# Designing a nanobody against a DUF3331 protein

The target, a DUF3331 domain-containing protein from Burkholderiaceae, poses a problem of mixed chemistry. Its site combines strands, loops and a short C-terminal helix, with hydrophobic side chains set among charged ones. A binder must cover the former without stranding the latter away from water.

Target sequence: MQTLAPAANGMRITILESSGDRLLVRWVESGKCHFGEQRWRLGIASRSGTCALSGQYIRRGQMVYRPAERPRPPNHTAMIAPEALAQRL

Starting nanobody: DVQLVESGGGVVQPGGSLRLSCVASGYTSNLGVYGWYRQAPGKEREKVAHIITPRYRYYADSAKGRFTISRDESKNTVYLQMNSLRPEDTAAYYCRALNVATDRSYWGQGTLVTVSS

All structures and binding outcomes here are computer predictions, not measurements. Residues are numbered sequentially along each chain, without an antibody numbering scheme. Each candidate mutates the incumbent, the best nanobody so far, and is compared with it.

## 1. Leu98Tyr

Leu98Tyr, in CDR3, weakens predicted binding. The leucine rests against target Arg88, whereas the tyrosine variant cannot be placed reliably, so its contacts offer no explanation. The starting design remains the incumbent.

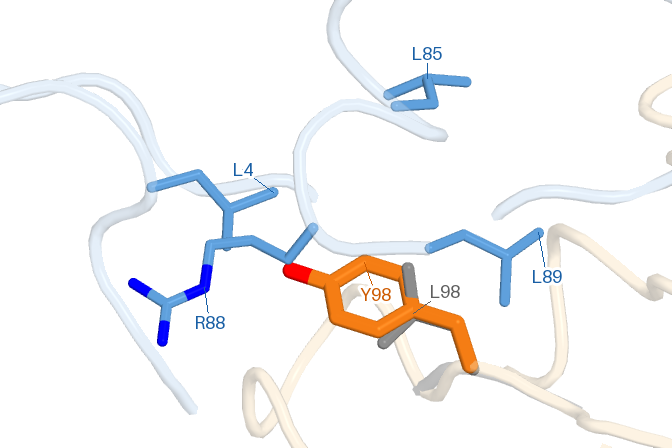
Leu98Tyr with target Leu4, Leu85, Arg88 and Leu89; close-ups show the old side chain gray, the new one orange and target residues blue. The close-ups each come from a single predicted structure, whose polar contacts are dashed; a bond that most other predictions lack is treated as absent in the text.

## 2. Ile52Val and Ala101Val

With Ile52Val in CDR2 and Ala101Val in CDR3, predicted binding is much stronger. Ile52 meets target Pro82; the shorter valine contacts both Pro82 and Leu85. Ala101 only grazes target Met1 and Ile15, while Val101 lies along the target strand at Ile15, Leu16 and Glu17. Binder His50 also gains a hydrogen bond to target Glu83, though binder Glu73 loses target Ser19.

Better hydrophobic fit at helix and strand is a plausible cause, but neither mutation is tested alone. Both enter the incumbent.

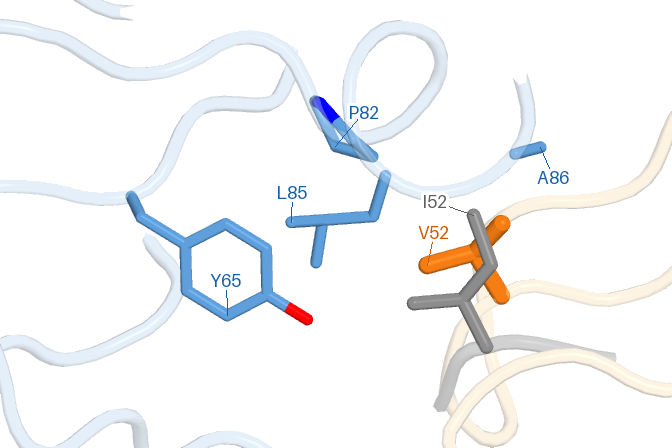
Ile52Val with target Tyr65, Pro82, Leu85 and Ala86.

## 3. Gly32Phe

Gly32Phe, in CDR1, makes predicted binding much weaker. Glycine brushes target Ser18, but phenylalanine finds no consistent partner. Despite new contacts elsewhere, binder Val33 loses target Leu85, and binder Tyr37 loses its hydrogen bond to the target's Leu89 backbone. The loop may need glycine's small size or backbone freedom.

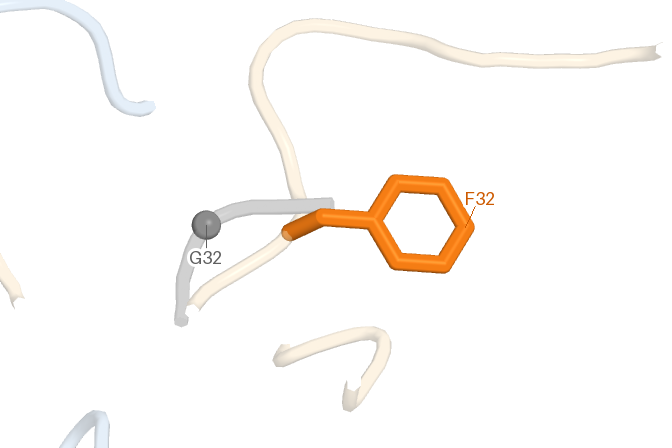
Gly32Phe, with the old binder overlaid on the new pose and no target residue near enough to draw.

## 4. Gly32Phe and Thr102Ile

Pairing Gly32Phe with Thr102Ile in CDR3 also gives far weaker predicted binding. Phe32 again lacks a partner. Ile102 skims target Met1, where threonine has no lasting contact, and binder Val101 loses target Ile15. Gly32Phe is harmful alone, and the isoleucine does not rescue it.

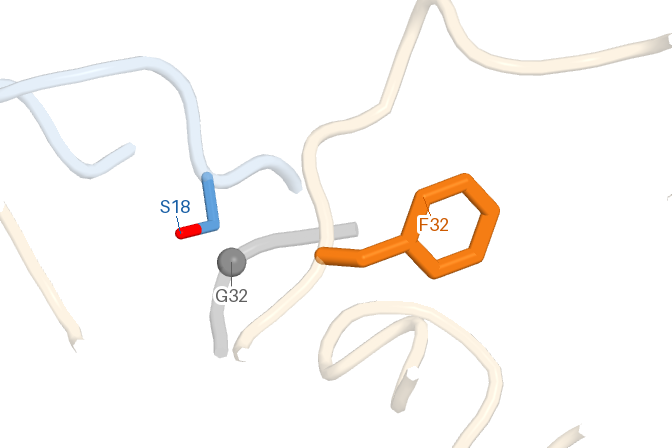
Gly32Phe with target Ser18.

## 5. Pro54Asn

Predicted binding is weaker with Pro54Asn in CDR2. Neither residue consistently touches the target. Binder Arg55 gains a salt bridge to target Asp21, but binder Val52 and Leu98 lose target Leu85 and Arg88, respectively. Proline's rigid ring may help by holding the loop in shape.

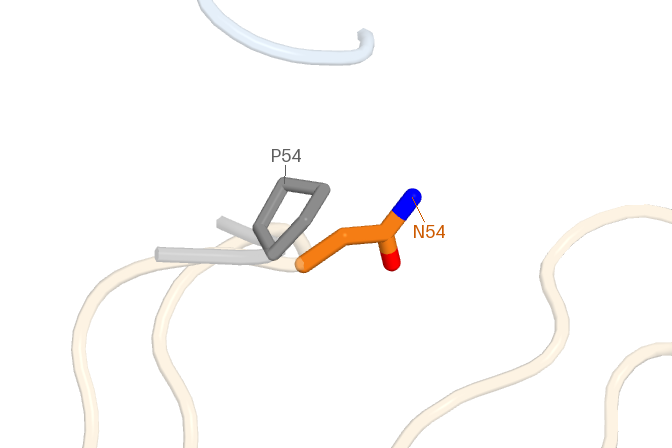
Pro54Asn, with no target residue near enough to draw.

## 6. Tyr56Lys

Tyr56Lys, in CDR2, weakens predicted binding sharply. Tyrosine spans target Met63, Pro82 and Glu83; lysine keeps only Pro82 and forms no salt bridge with Glu83. Binder His50 also loses target Ala86. A broad ring probably covers this surface better than a flexible, charged chain.

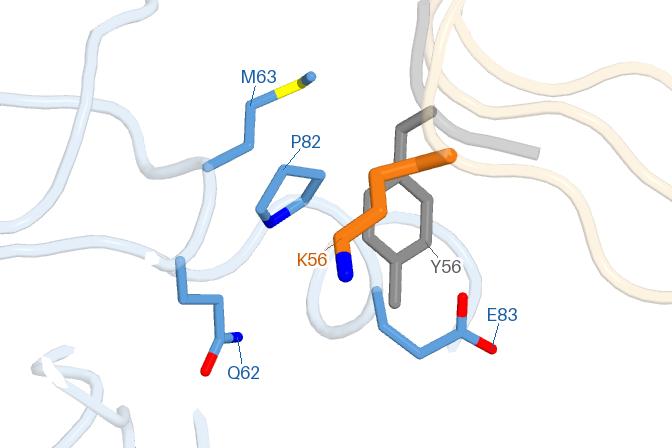
Tyr56Lys with target Gln62, Met63, Pro82 and Glu83.

## 7. Thr53His and Tyr56Asn

Together, Thr53His and Tyr56Asn in CDR2 leave predicted binding much weaker. Threonine lightly touches target Gly20 and Tyr65, while histidine sits against Gly20 and hydrogen-bonds to its backbone. Asn56, like lysine, retains only target Pro82. Losing the tyrosine could explain the result, although the two effects cannot be separated.

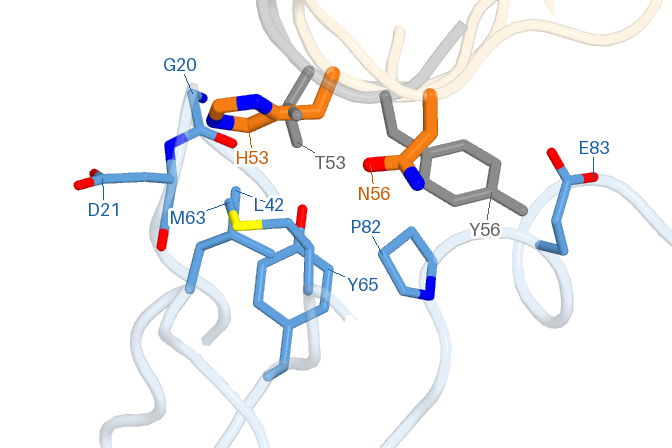
Thr53His and Tyr56Asn with target Gly20, Asp21, Met63, Pro82 and Glu83.

## 8. Val33Ile

Val33Ile, in CDR1, produces far weaker predicted binding. Both residues contact target Leu85, Ala86 and Leu89. However, binder His50 loses its hydrogen bond to target Glu83, and binder Val101 trades target Ile15 for Met1. One extra carbon may be enough to shift the nanobody on a closely fitted helix.

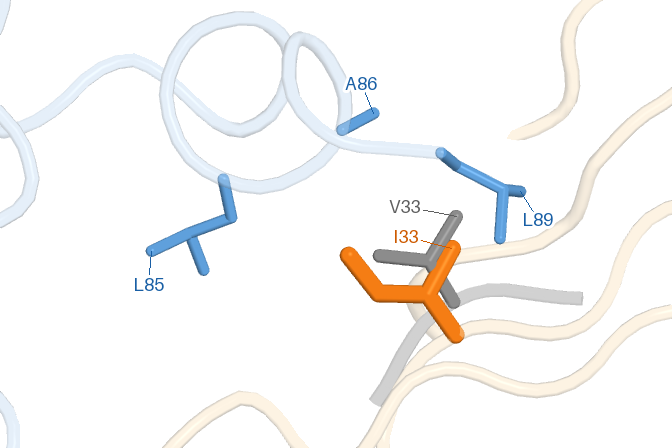
Val33Ile with target Leu85, Ala86 and Leu89.

## 9. His50Trp and Val100Trp

Predicted binding becomes much weaker with His50Trp in CDR2 and Val100Trp in CDR3. Trp50 keeps target Ala86 and Leu89 but lacks histidine's hydrogen bond to Glu83. Trp100 replaces valine's glancing contacts with fuller ones to target Ser18, Leu23, Tyr65 and Leu85.

Meanwhile, binder Val33 loses target Leu85, and binder Val52 loses target Pro82 and Leu85. Either large ring could be crowding these valines off the helix.

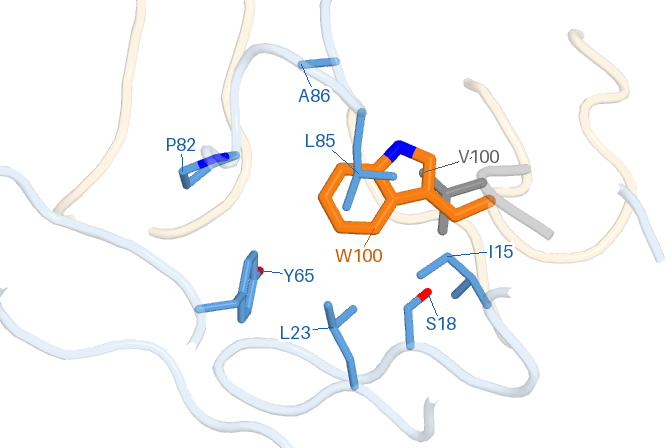
Val100Trp with target Ile15, Ser18, Leu23, Tyr65 and Leu85.

## 10. Leu98Glu

For Leu98Glu, in CDR3, predicted binding is far weaker. The incumbent's leucine contacts target Arg88 and Leu89. Glutamate might in principle pair with that arginine, but no dependable binding arrangement emerges. Taken with the tyrosine result, this suggests a preference for an aliphatic side chain.

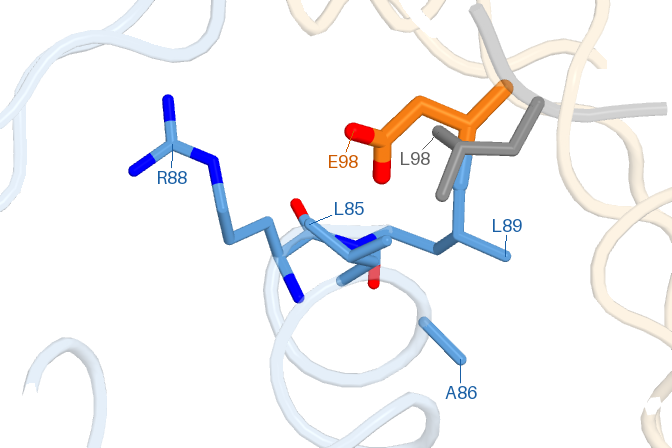
Leu98Glu with target Leu85, Ala86, Arg88 and Leu89.

## 11. Arg55Asp and Tyr56Gly

Arg55Asp with Tyr56Gly, both in CDR2, greatly weakens predicted binding. Arg55 touches target Met63, and Tyr56 covers target Met63, Pro82 and Glu83; neither replacement holds any contact. Glycine removes the ring, and aspartate may be repelled by target Asp21, but their shares of the loss are unknown.

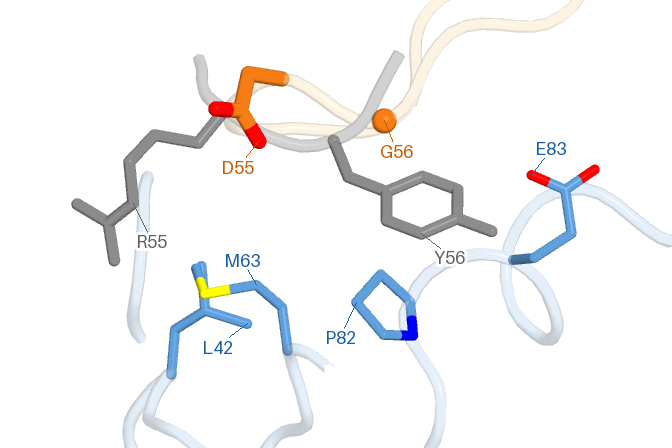
Arg55Asp and Tyr56Gly with target Leu42, Met63, Pro82 and Glu83.

## 12. Val33Leu and Tyr56Gly

Combining Val33Leu in CDR1 with Tyr56Gly in CDR2 yields much weaker predicted binding. The original residues together cover target Pro82, Glu83, Leu85, Ala86 and Leu89. The variant's placement is too uncertain to read contacts from, and either added bulk or the missing ring could be responsible.

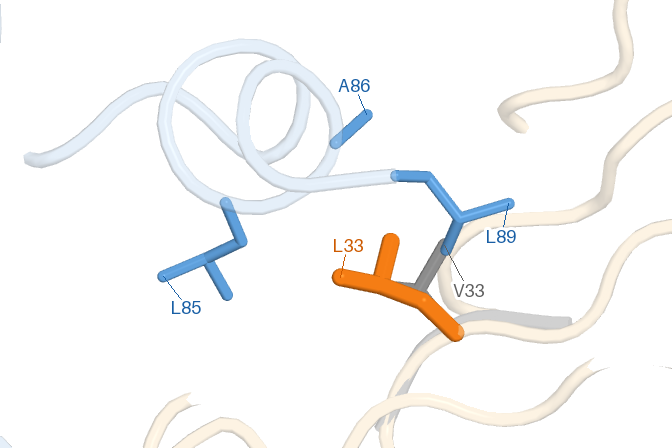
Val33Leu with target Leu85, Ala86 and Leu89.

## 13. Thr53Tyr

Thr53Tyr, in CDR2, leaves predicted binding weaker. Tyrosine presses against target Gly20, which threonine only brushes, yet the closer contact brings no benefit. As with histidine, a ring may be too bulky beside this target loop.

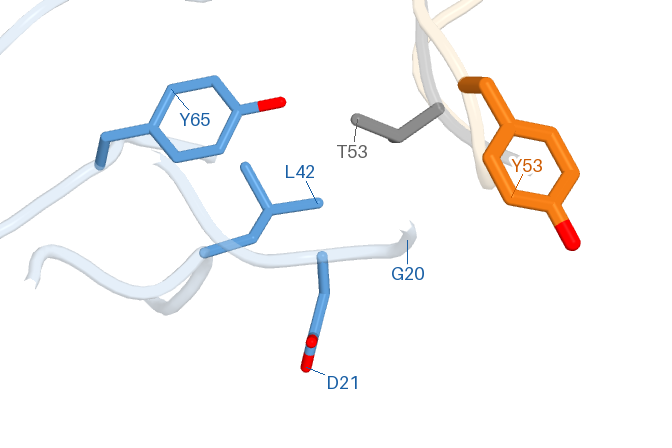
Thr53Tyr with target Gly20, Asp21, Leu42 and Tyr65.

## 14. Arg55Trp

With Arg55Trp in CDR2, predicted binding weakens. Tryptophan keeps arginine's contact with target Met63 and adds Leu42, so the contacts alone do not explain the result. Positive charge near target Asp21 may matter, even though this incumbent shows no salt bridge there.

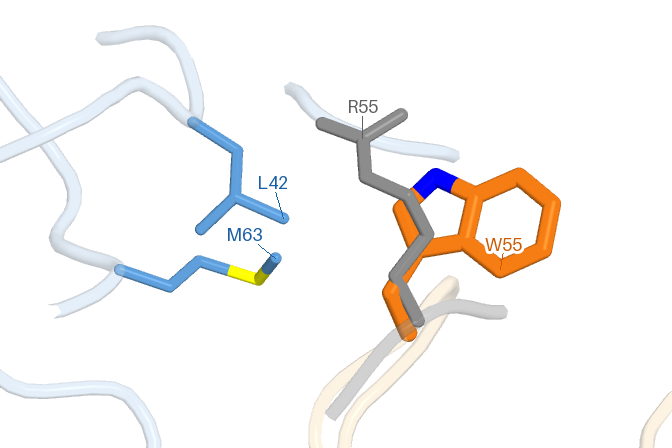
Arg55Trp with target Leu42 and Met63.

## 15. Val33Pro and Tyr34Thr

Val33Pro and Tyr34Thr, both in CDR1, give weaker predicted binding. Proline preserves valine's contacts with target Leu85, Ala86 and Leu89, and threonine, like tyrosine, only skims Leu89. Binder Arg55 and Arg96 gain polar contacts, but binder Tyr37 loses its hydrogen bond to target Leu89, and binder Val101 loses target Ile15 and Glu17. Either mutation might subtly reposition the binding face.

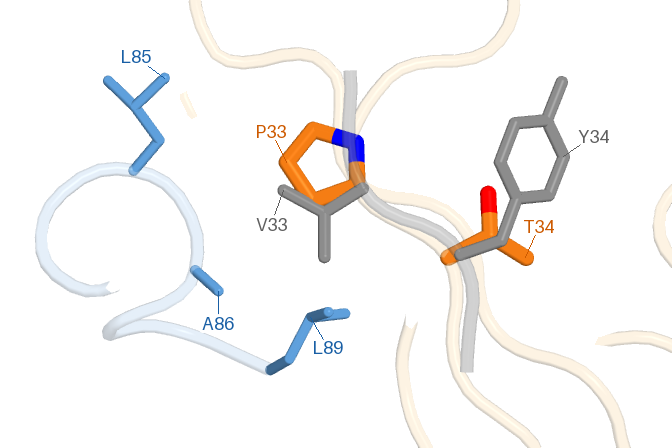
Val33Pro and Tyr34Thr with target Leu85, Ala86 and Leu89.

## 16. Thr53Gly

Thr53Gly, in CDR2, makes predicted binding much stronger. Glycine makes the same faint contacts as threonine with target Gly20 and Tyr65. Elsewhere, binder Arg55 gains a salt bridge to target Asp21, while binder Val101 loses target Glu17.

That bridge also appears in weaker candidates, so it is unlikely to be the whole explanation. Removing the side chain may let CDR2 settle against the target loop, consistent with the poorer results for rings here. Gly53 joins the incumbent.

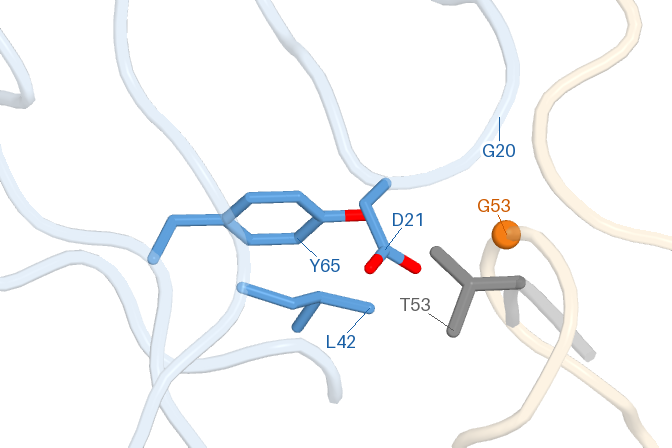
Thr53Gly with target Gly20, Asp21, Leu42 and Tyr65.

## 17. Val52Phe and Arg96Tyr

Predicted binding is far weaker with Val52Phe in CDR2 and Arg96Tyr in CDR3. Val52 fits against target Pro82 and Leu85, while Arg96 contacts target Leu89 and hydrogen-bonds to its backbone. The variant has no trustworthy placement, leaving both crowding and loss of that bond as possible causes. The incumbent stands.

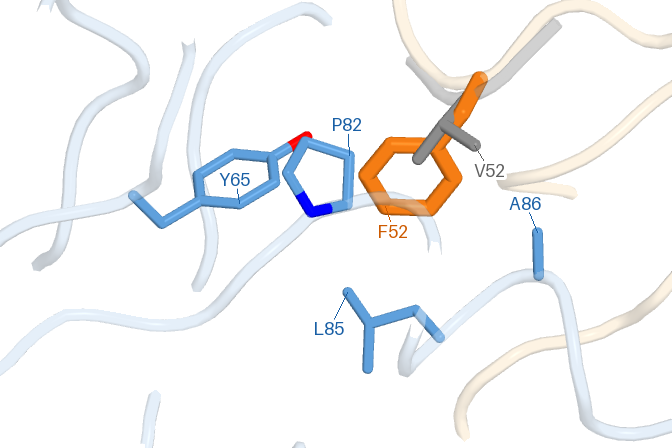
Val52Phe with target Tyr65, Pro82, Leu85 and Ala86.

## What this target wants

The best design is candidate 16, carrying Ile52Val, Thr53Gly and Ala101Val. Its interface is confidently modelled, and its predicted binding is much stronger than the starting nanobody's.

Final nanobody: DVQLVESGGGVVQPGGSLRLSCVASGYTSNLGVYGWYRQAPGKEREKVAHIVGPRYRYYADSAKGRFTISRDESKNTVYLQMNSLRPEDTAAYYCRALNVVTDRSYWGQGTLVTVSS

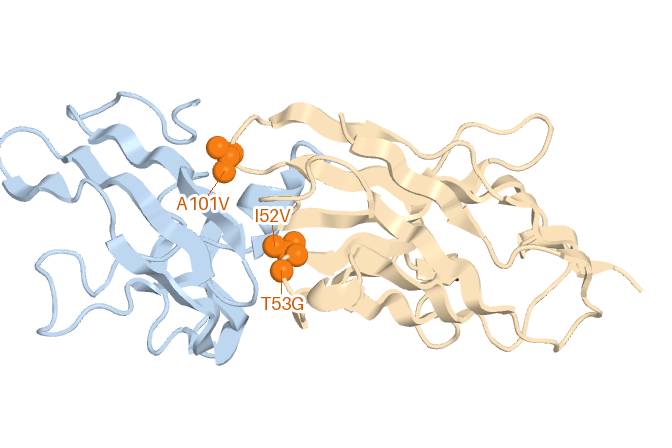
The final complex, with the target pale blue, the binder pale orange and side chains that differ from the start as orange spheres.

The predictions favor compact hydrophobic residues against the target's helix and strand. Binder Val33 and Val52 cover target Pro82, Leu85, Ala86 and Leu89, binder Leu98 meets target Arg88, and binder Val101 rests on target Ile15 and Leu16. Binder position 56 is the place for a ring, with tyrosine spanning target Met63, Pro82 and Glu83.

Polar partners complete the modelled interface. Binder His50 and Tyr56 hydrogen-bond to target Glu83, and binder Tyr37 and Arg96 to the target's Leu89 backbone. Binder Arg55 pairs with target Asp21, and binder Asp103 with target Arg88.

In the binder's loops, the predictions favor glycine at 32 and 53, and proline at 54, which now contacts target Gly20 and Asp21. They disfavor added bulk at binder positions 32, 33 and 53, tryptophan at 55, loss of the ring at 56, and tyrosine or glutamate at 98. A new local contact is a poor guide on its own, particularly when it comes with a loss of contact along the helix.